# Shaping a minibinder against a TIGR00725 family protein

The target is a TIGR00725 family protein from a Leptospiraceae bacterium, possibly a single domain of it: MSETGSIPQTFVTLIGSSAPEPDAVQAAEELGALIASSGLGLVTGGRGGVMEAVARTHSEAGGLSIGLLPGTDNQEANPHSSIRLPTGLGHMRNLPNVLAGAGVIVVGGGPGTLSELAFALIYSRPVLMLSYLAGVSAIQAQTLEAISPGACVHYIQSRPELAHEFLVWQKTLRV

The starting binder has 77 residues: DDDDDDDDKKKLKRAAFKRILFIILKALIEYGMMDGSEEELEKFAKDFRKINSKNDDINLSDKDLREILKDVIKELN

Predicted complex (target, then binder):
């Protein structure tokens, strides 16, 4: 397919563990293709694990993605992002990672993912939580509502729901 | 034959780089890590350009990077 298209008008950020369980990898792989086929750009932290899996399938489906790396070079970068962008910000890269997307997809995750979820809530980004996966995405809806009342969070409770619920959710990212 | 594609790829990379730089600077200002003064913006722009001057994914000349940074700083004001 041609690479001559314009830059996507809307990007989505996908966050998750650099050392994920297999079911999180499978979810990220499905989401990469769905994001690309929906005409959405992708932003990730640019490293391994979930970030690599989603970038790979997004690229295979013709999508344009940006990997925002914490260091000053691309040594930790997965090879699949269209643009691998070292920021030199260390952990502070987690904020612009979230803000680059019109919404944030949470695929499992540990402490780094938790910080990104917190930024998504602070900056009122719509969130898609894969709640059937272990880790940050399993945080209960009641807990997030108590912390951030009225936050726009959509929960996917099983893998068979993933494609349908994503396609419904991603429409909330269009102005 | 694919010369038009190369021009489109440069436009894509330039636009993506510009978008991300704007988001980074705006976030740093809003988070209180940067005061938005011309001096601090130019310092960050110099460092960020230096980090990315050898970035093959961007493949933009030093002049192009300077122009993008100038445009982004103007948009922030």
């Amino acid at each position: 397919m041609s690479e001559t298209g314009s830059i996507p008008q809307t990007f989505v950020t996908l966050i998750g563990s650099s050392a994920p369980e297999p079911d999180a990898v499978q979810a990220a792989e499905e989401l990469g293709a769905l994001i690309a086929s929906s005409g959405l750009g992708l932003v990730t932290g640019g490293r391994g694990g979930v970030m690599e899996a989603v970038a790979r399938t997004h690229s295979e489906a013709g999508g344009l993605s940006i990997g925002l790396l914490p260091g000053t070079d691309n040594q930790e970068a997965n090879p699949h992002s269209s643009i691998r962008l070292p920021t030199g910000l260390g952990h502070m890269r987690n904020l612009p990672n979230v803000l680059a997307g019109a919404g944030v997809i949470v695929v499992g995750g540990g402490p780094g993912t938790l910080s990104e979820l917190a930024f998504a809530l602070i900056y009122s980004r719509p969130v898609l939580m894969l709640s059937y996966l272990a880790g940050v995405s399993a945080i209960q809806a009641q807990t997030l509502e108590a912390i951030s009342p009225g936050a726009c969070v959509h929960y996917i409770q099983s893998r068979p729901e993933l494609a349908h619920e994503f396609l419904v959710w991603q429409k909330t990212l269009r102005v | 034959d694919d010369d038009d594609d190369d021009d489109d790829k440069k436009k894509l990379k330039r636009a993506a780089f510009k978008r991300i730089l704007f988001i980074i600077l705006k976030a740093l200002i809003e988070y209180g890590m940067m005061d938005g003064s011309e001096e601090e913006l130019e310092k960050f722009a110099k460092d960020f350009r230096k980090i990315n001057s050898k970035n093959d994914d961007i493949n933009l000349s030093d002049k192009d990077l300077r122009e993008i940074l100038k445009d982004v700083i103007k948009e922030l004001n």

The site on the target combines strand residues such as Ile83, Arg84, Leu85 and Pro86, a helical patch around Leu95, Pro96 and Leu99, and the N-terminal stretch. All structures and binding effects here are model predictions, not experimental findings.

Each variant is compared with the reference, the best design so far, and its edits are kept only if it becomes the new reference.

## Around the target's strands

Binder Phe48, in the second helix, rests on target Leu85. Does Phe48Asn weaken or strengthen the grip? It is predicted to weaken it. The model cannot place the variant reliably, perhaps because a polar amide is a poor partner for leucine.

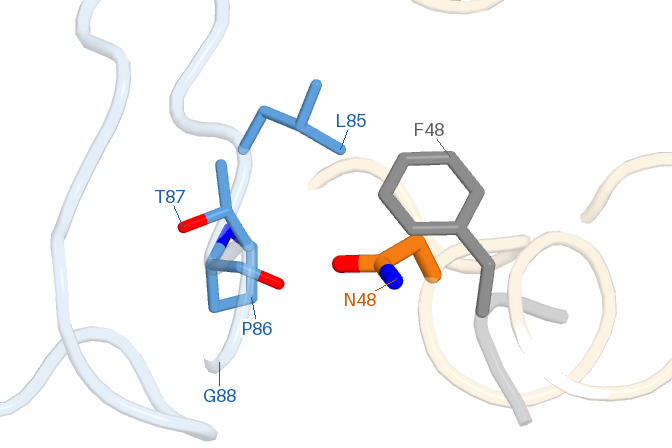
Phe48Asn near target Leu85, Pro86 and Thr87, with the old side chain gray, the new one orange and target residues blue. Each close-up shows one of several predicted models, with close polar atoms joined by dashes; only those that persist from model to model count as bonds in the text.

Binder Arg19, in the first helix, touches target Phe11. Asp57, in a binder loop, touches target Ile83 and holds Arg84 by a salt bridge and a backbone hydrogen bond. Which way does binding move with Arg19Ala + Asp57Phe? Downward, in the prediction. No dependable placement emerges, and neither edit can be blamed individually.

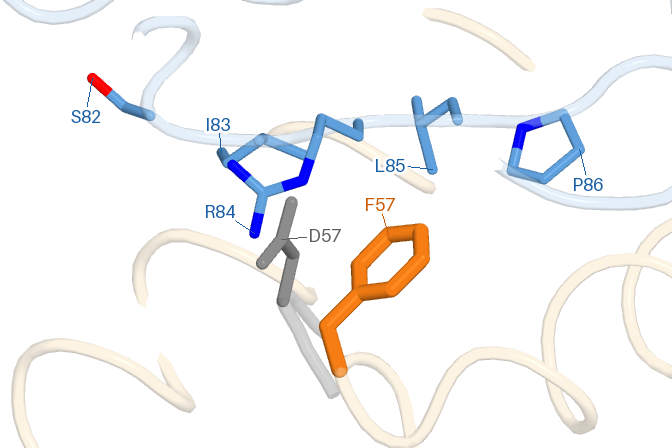
Asp57Phe beside target Ile83, Arg84 and Leu85.

Back at binder Phe48, against target Leu85, what happens with Phe48Leu? Predicted binding is roughly unchanged. The leucine meets target Thr87 instead, and binder Ile58 picks up target Ile83. Set beside asparagine, this suggests that nonpolar character matters more than the ring.

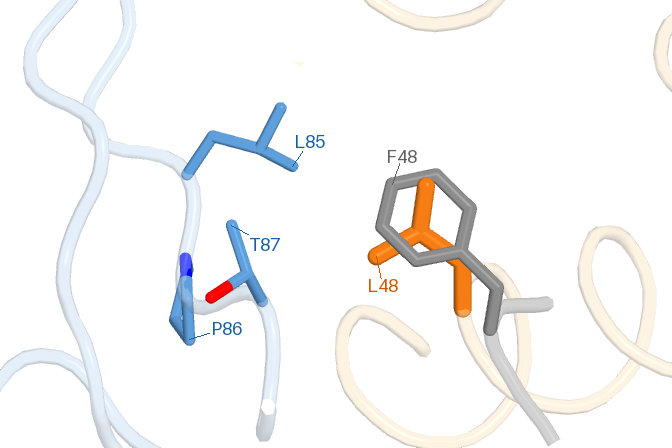
Phe48Leu with target Leu85, Pro86 and Thr87.

Binder Lys9 and Glu30, in the first helix, have no lasting hold on the target. Is Lys9Met + Glu30Asp deleterious? No, it is computed to be neutral. Binder Ala15 slips off target Ile7, but neither new side chain engages, which probably explains the indifference.

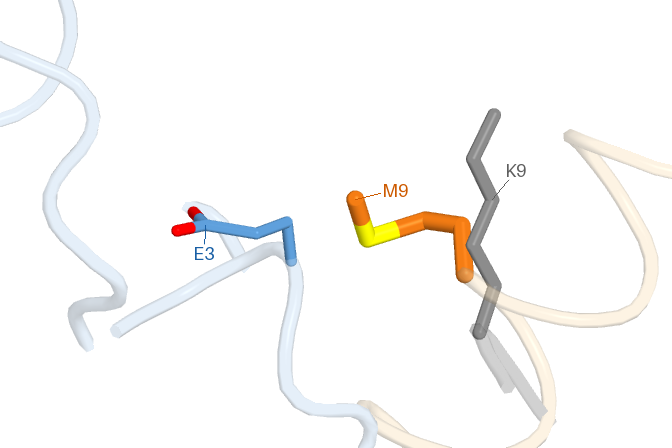
Lys9Met near target Glu3.

Binder Leu12, in the first helix, lies against target Gly5, Ser6, Ile7 and Leu64, while Ile51, in the second, covers target Thr72 and Pro86. Does Leu12Arg + Ile51Gln loosen or tighten the grip? The model expects it to loosen, and finds no convincing arrangement. Two nonpolar side chains turn polar together, so their effects cannot be separated here.

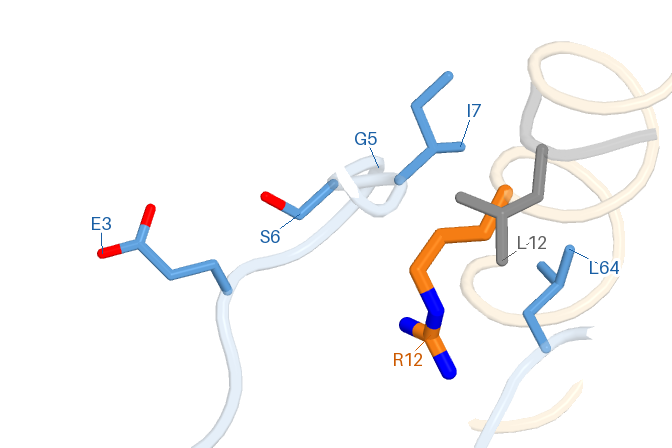
Leu12Arg among target Gly5, Ser6, Ile7 and Leu64.

Binder Asn52, in the second helix, only grazes target Leu85 and Pro86. Which direction does binding take with Asn52Phe? It is predicted to fall. The placement becomes uncertain, possibly because a bulky ring cannot fit so near the strand.

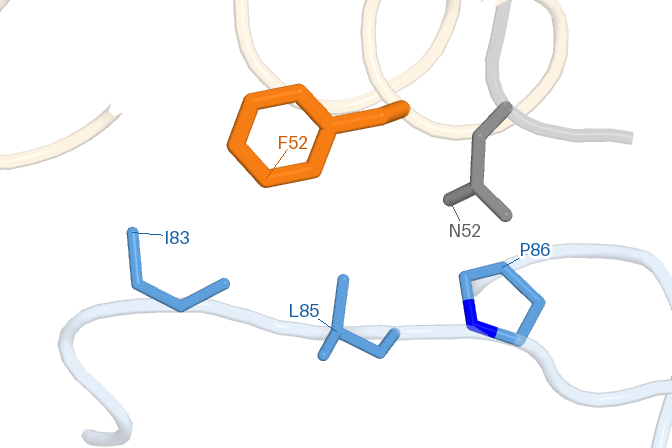
Asn52Phe facing target Ile83, Leu85 and Pro86.

## The binder's loop and second helix

Binder Asp57 touches target Ile83 and pairs with both the charge and the backbone of Arg84. What happens with Asp57Ser? Predicted binding improves, and this variant becomes the reference.

Serine gives up the salt bridge but keeps the backbone hydrogen bond and sits against both residues. Binder Leu28 now reaches target Leu89, and binder Asn55 hydrogen-bonds to target Asn74. A smaller side chain may let the loop settle more closely.

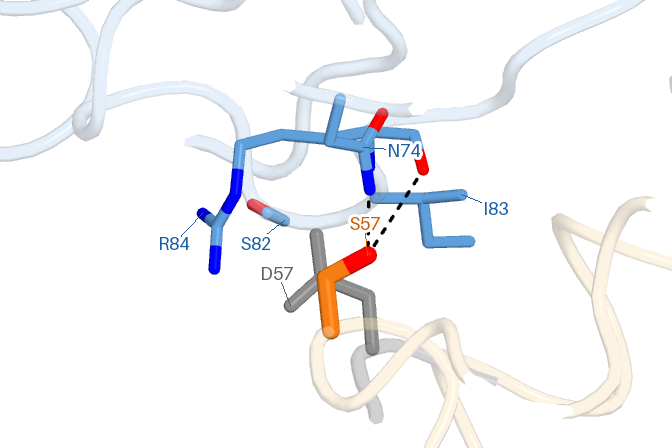
Asp57Ser beside target Asn74, Ile83 and Arg84.

In this reference, binder Asn52 leans on target Pro86 and hydrogen-bonds to its backbone. Is Asn52Val deleterious? Yes, severely so in the prediction, with no trustworthy complex. Valine's side chain cannot make that bond, and its branching suits helices poorly. Both nonpolar replacements lose ground, suggesting a need for a compact polar group.

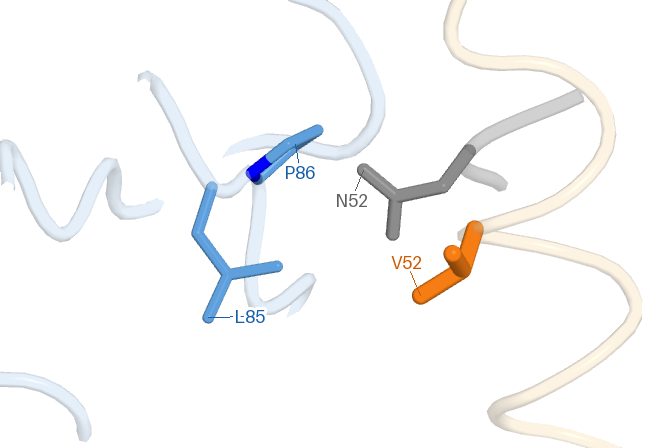
Asn52Val next to target Leu85 and Pro86.

## Along the binder's first helix

Binder Phe17 presses on target Leu85. Does Phe17Asn weaken or strengthen the hold? It greatly weakens the modelled hold and leaves the binder's position unresolved. The likely cost is lost nonpolar cover over the leucine.

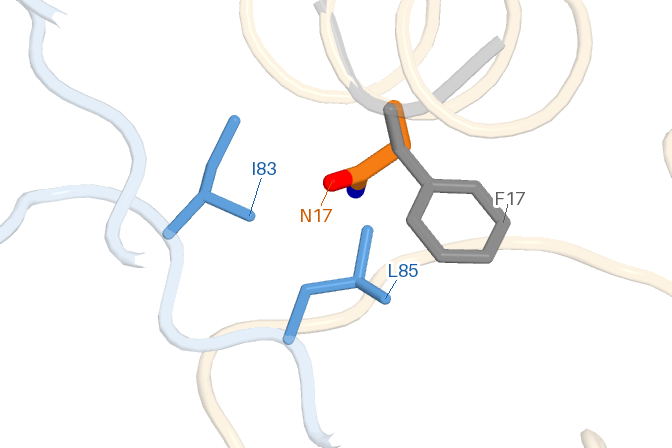
Phe17Asn with target Ile83 and Leu85.

Binder Phe17 and Phe48 both meet target Leu85. Where does binding go with Phe17Trp + Phe48Tyr? Sharply downward, by prediction, without a reliable fit. Both residues remain aromatic, but the added bulk or polarity of either may be unwelcome.

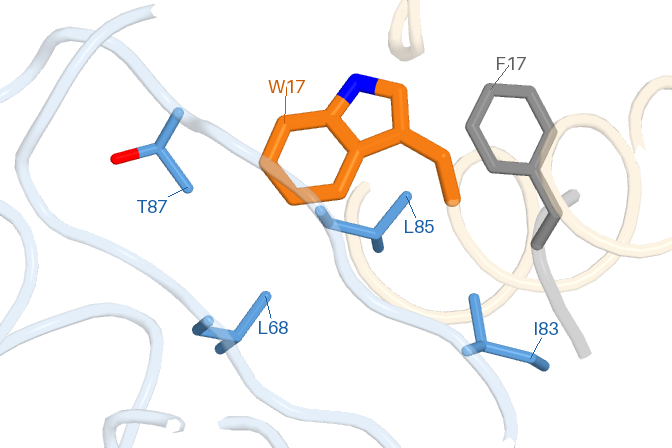
Phe17Trp near target Leu68, Ile83, Leu85 and Thr87.

Binder Lys13 lies along target Ser82 and Ile83, hydrogen-bonding to the backbone of Ser82. What happens with Lys13Glu? Computed binding gets weaker, and the docking is uncertain. Glutamate is shorter, oppositely charged and unable to donate a side-chain hydrogen bond, any of which could matter.

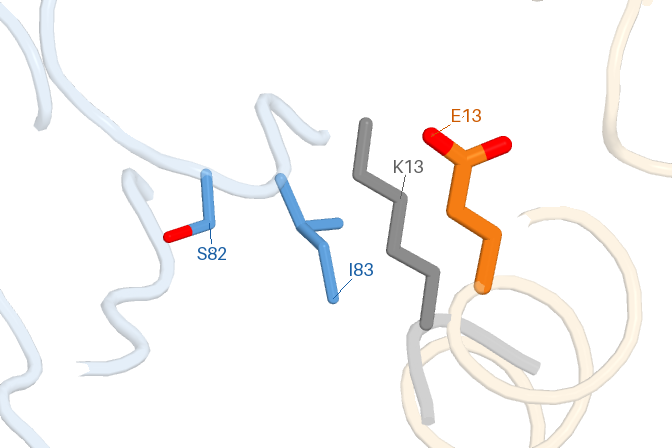
Lys13Glu beside target Ser82 and Ile83.

Binder Lys13 has that same hold on target Ser82 and Ile83, while Asn55, in the binder's loop, hydrogen-bonds to target Asn74 and the Arg84 backbone. Is Lys13Leu + Asn55Asp harmful? Yes, the predicted harm is large, and no clear complex forms. Both edits remove hydrogen-bond donors, and the aspartate brings negative charge near target Asp73, but their shares are unknown.

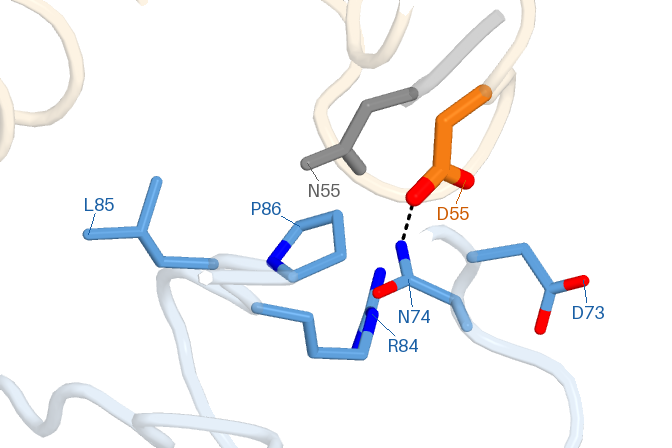
Asn55Asp among target Asp73, Asn74 and Arg84.

Binder Phe17 covers target Leu85, and binder Tyr31 meets target Leu95 and Phe119. Does Phe17His + Tyr31Phe slacken or strengthen the grip? It is expected to slacken it, leaving the placement in doubt. A more polar residue 17 echoes the asparagine result, though the missing tyrosine hydroxyl could also contribute.

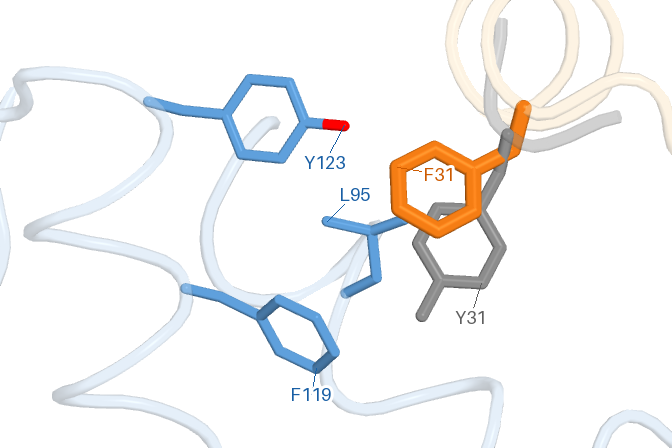
Tyr31Phe with target Leu95, Phe119 and Tyr123.

Binder Ile24 sits on target Pro96. Which way does binding move with Ile24Tyr? Down, according to the model, which cannot settle on an arrangement. A long ring with a polar tip probably fits this nonpolar patch badly.

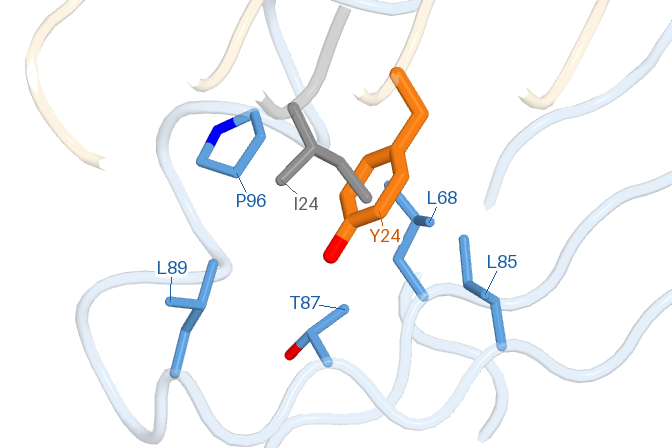
Ile24Tyr near target Leu85, Leu89 and Pro96.

## The edges of the site

Binder Leu12 still lies against target Gly5, Ser6, Ile7 and Leu64. What happens with Leu12Arg alone? Predicted binding improves greatly, making this the reference.

The contacts do not explain the gain. Arginine only brushes target Gln9 and Leu64, while binder Arg19 leaves target Phe11 and binder Tyr31 leaves target Phe119. The result casts suspicion on Ile51Gln in the earlier pair, although that variant also lacked Asp57Ser.

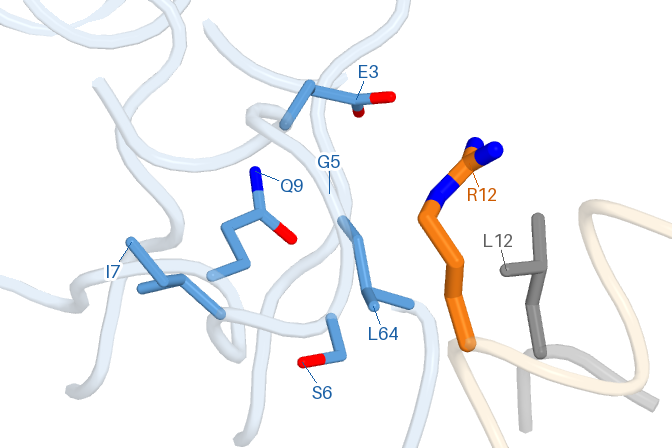
Leu12Arg near target Ile7, Gln9 and Leu64.

Binder Lys11 has no steady partner, and binder Asn55 hydrogen-bonds to target Asn74 and the Arg84 backbone. Is Lys11Arg + Asn55Thr deleterious? No, it is predicted to be advantageous, and both edits enter the reference.

Arg11 skims target Ser6, and Thr55 trades the hydrogen bonds for close contact with target Asp73, Asn74 and Pro86. Binder Arg12 settles on target Ile7 and Leu64, and Ala15 regains Ile7. Meanwhile, binder Lys13 loses its bond to target Ser82, Phe48 leaves target Leu85, and Ser57 leaves target Ile83. A snugger fit at both edges may outweigh these losses, but neither edit can claim the credit alone.

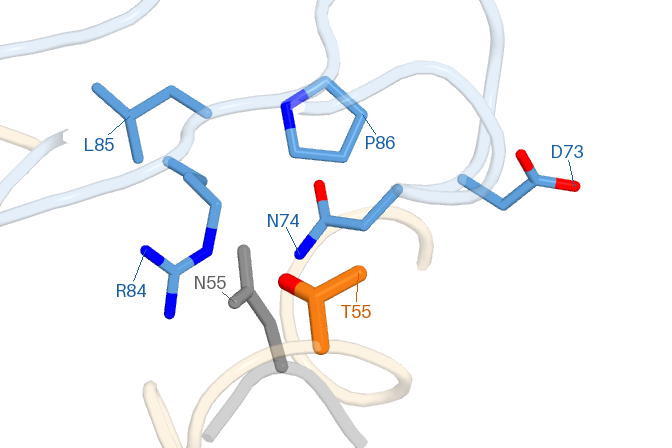
Asn55Thr beside target Asp73, Asn74 and Pro86.

## Facing the target's helical patch

Binder Ile23 nestles against target Pro96, Leu99 and Ala100. Does Ile23Tyr weaken or strengthen the grip? The predicted grip is far weaker. Tyrosine keeps those partners, but binder Arg12 and Ala15 lose target Ile7, and binder Asn52 loses target Leu85. The larger ring may lever the binder away elsewhere.

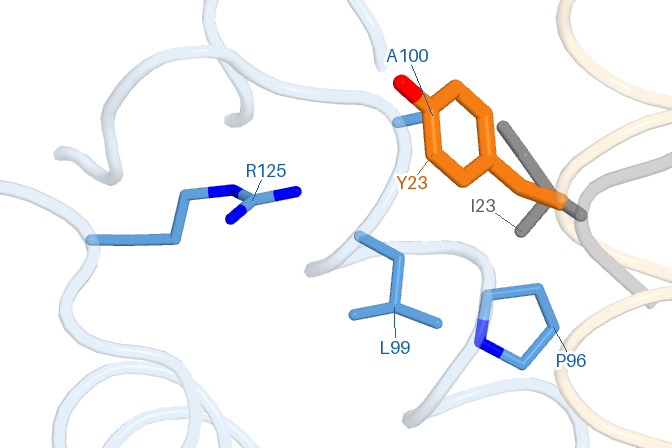
Ile23Tyr against target Pro96, Leu99 and Ala100.

Binder Ala27 touches target Leu95. Which direction does binding take with Ala27Ser? Steeply downward, in the computation. The binder adopts a different pose, with serine only just reaching target Pro96 and Leu99. Even a small hydroxyl seems costly against this nonpolar surface.

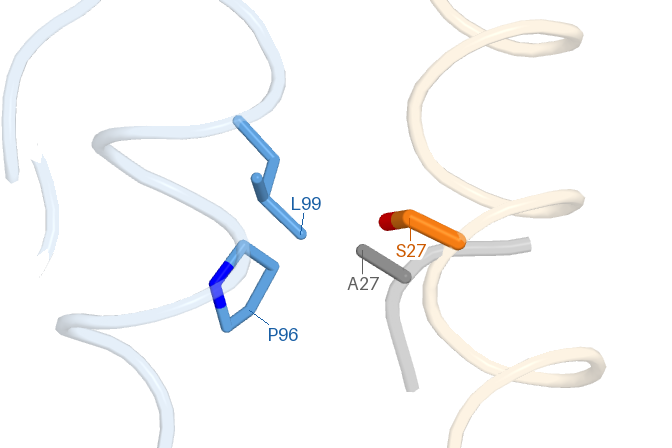
Ala27Ser near target Pro96 and Leu99, with the old binder laid onto the new pose.

## What this target wants

The best design overall carries Lys11Arg + Leu12Arg + Asn55Thr + Asp57Ser. It is predicted to bind far better than the start, with a confidently modelled interface: DDDDDDDDKKRRKRAAFKRILFIILKALIEYGMMDGSEEELEKFAKDFRKINSKTDSINLSDKDLREILKDVIKELN

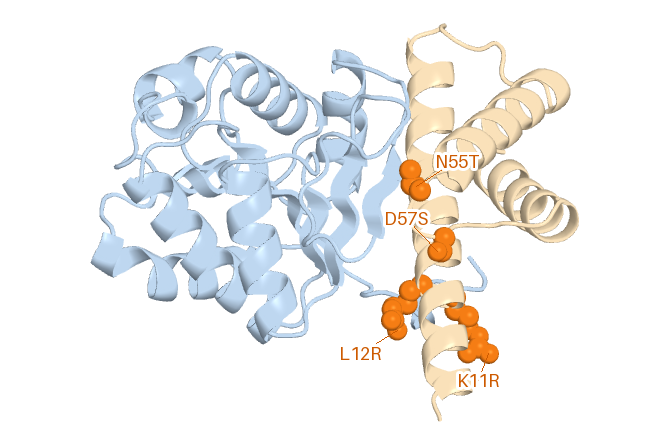
The final complex, with the target pale blue, the binder pale orange and the side chains that differ from the start as orange spheres.

The predictions favor a closely sized nonpolar face on the binder's first helix, with Ile23, Ile24 and Ala27 against target Leu95, Pro96 and Leu99. Binder Ile20, never varied, covers target Leu68 and Leu85. Phenylalanine is favored at binder position 17, and phenylalanine or leucine at 48, although neither position makes a steady contact in the final model.

Along the target's strand, they favor keeping binder Ile51 on target Pro86, with Asn52 bonding to that proline's backbone. The loop does best with small, uncharged polar residues: Ser57, and Thr55 as tested with Arg11. At the other edge, arginine is preferred to leucine at binder position 12, and lysine to glutamate at 13.

The changes to avoid, on these predictions, are tyrosine at binder positions 23 or 24, polar replacements at 17, 27 or 48, and nonpolar ones at 52.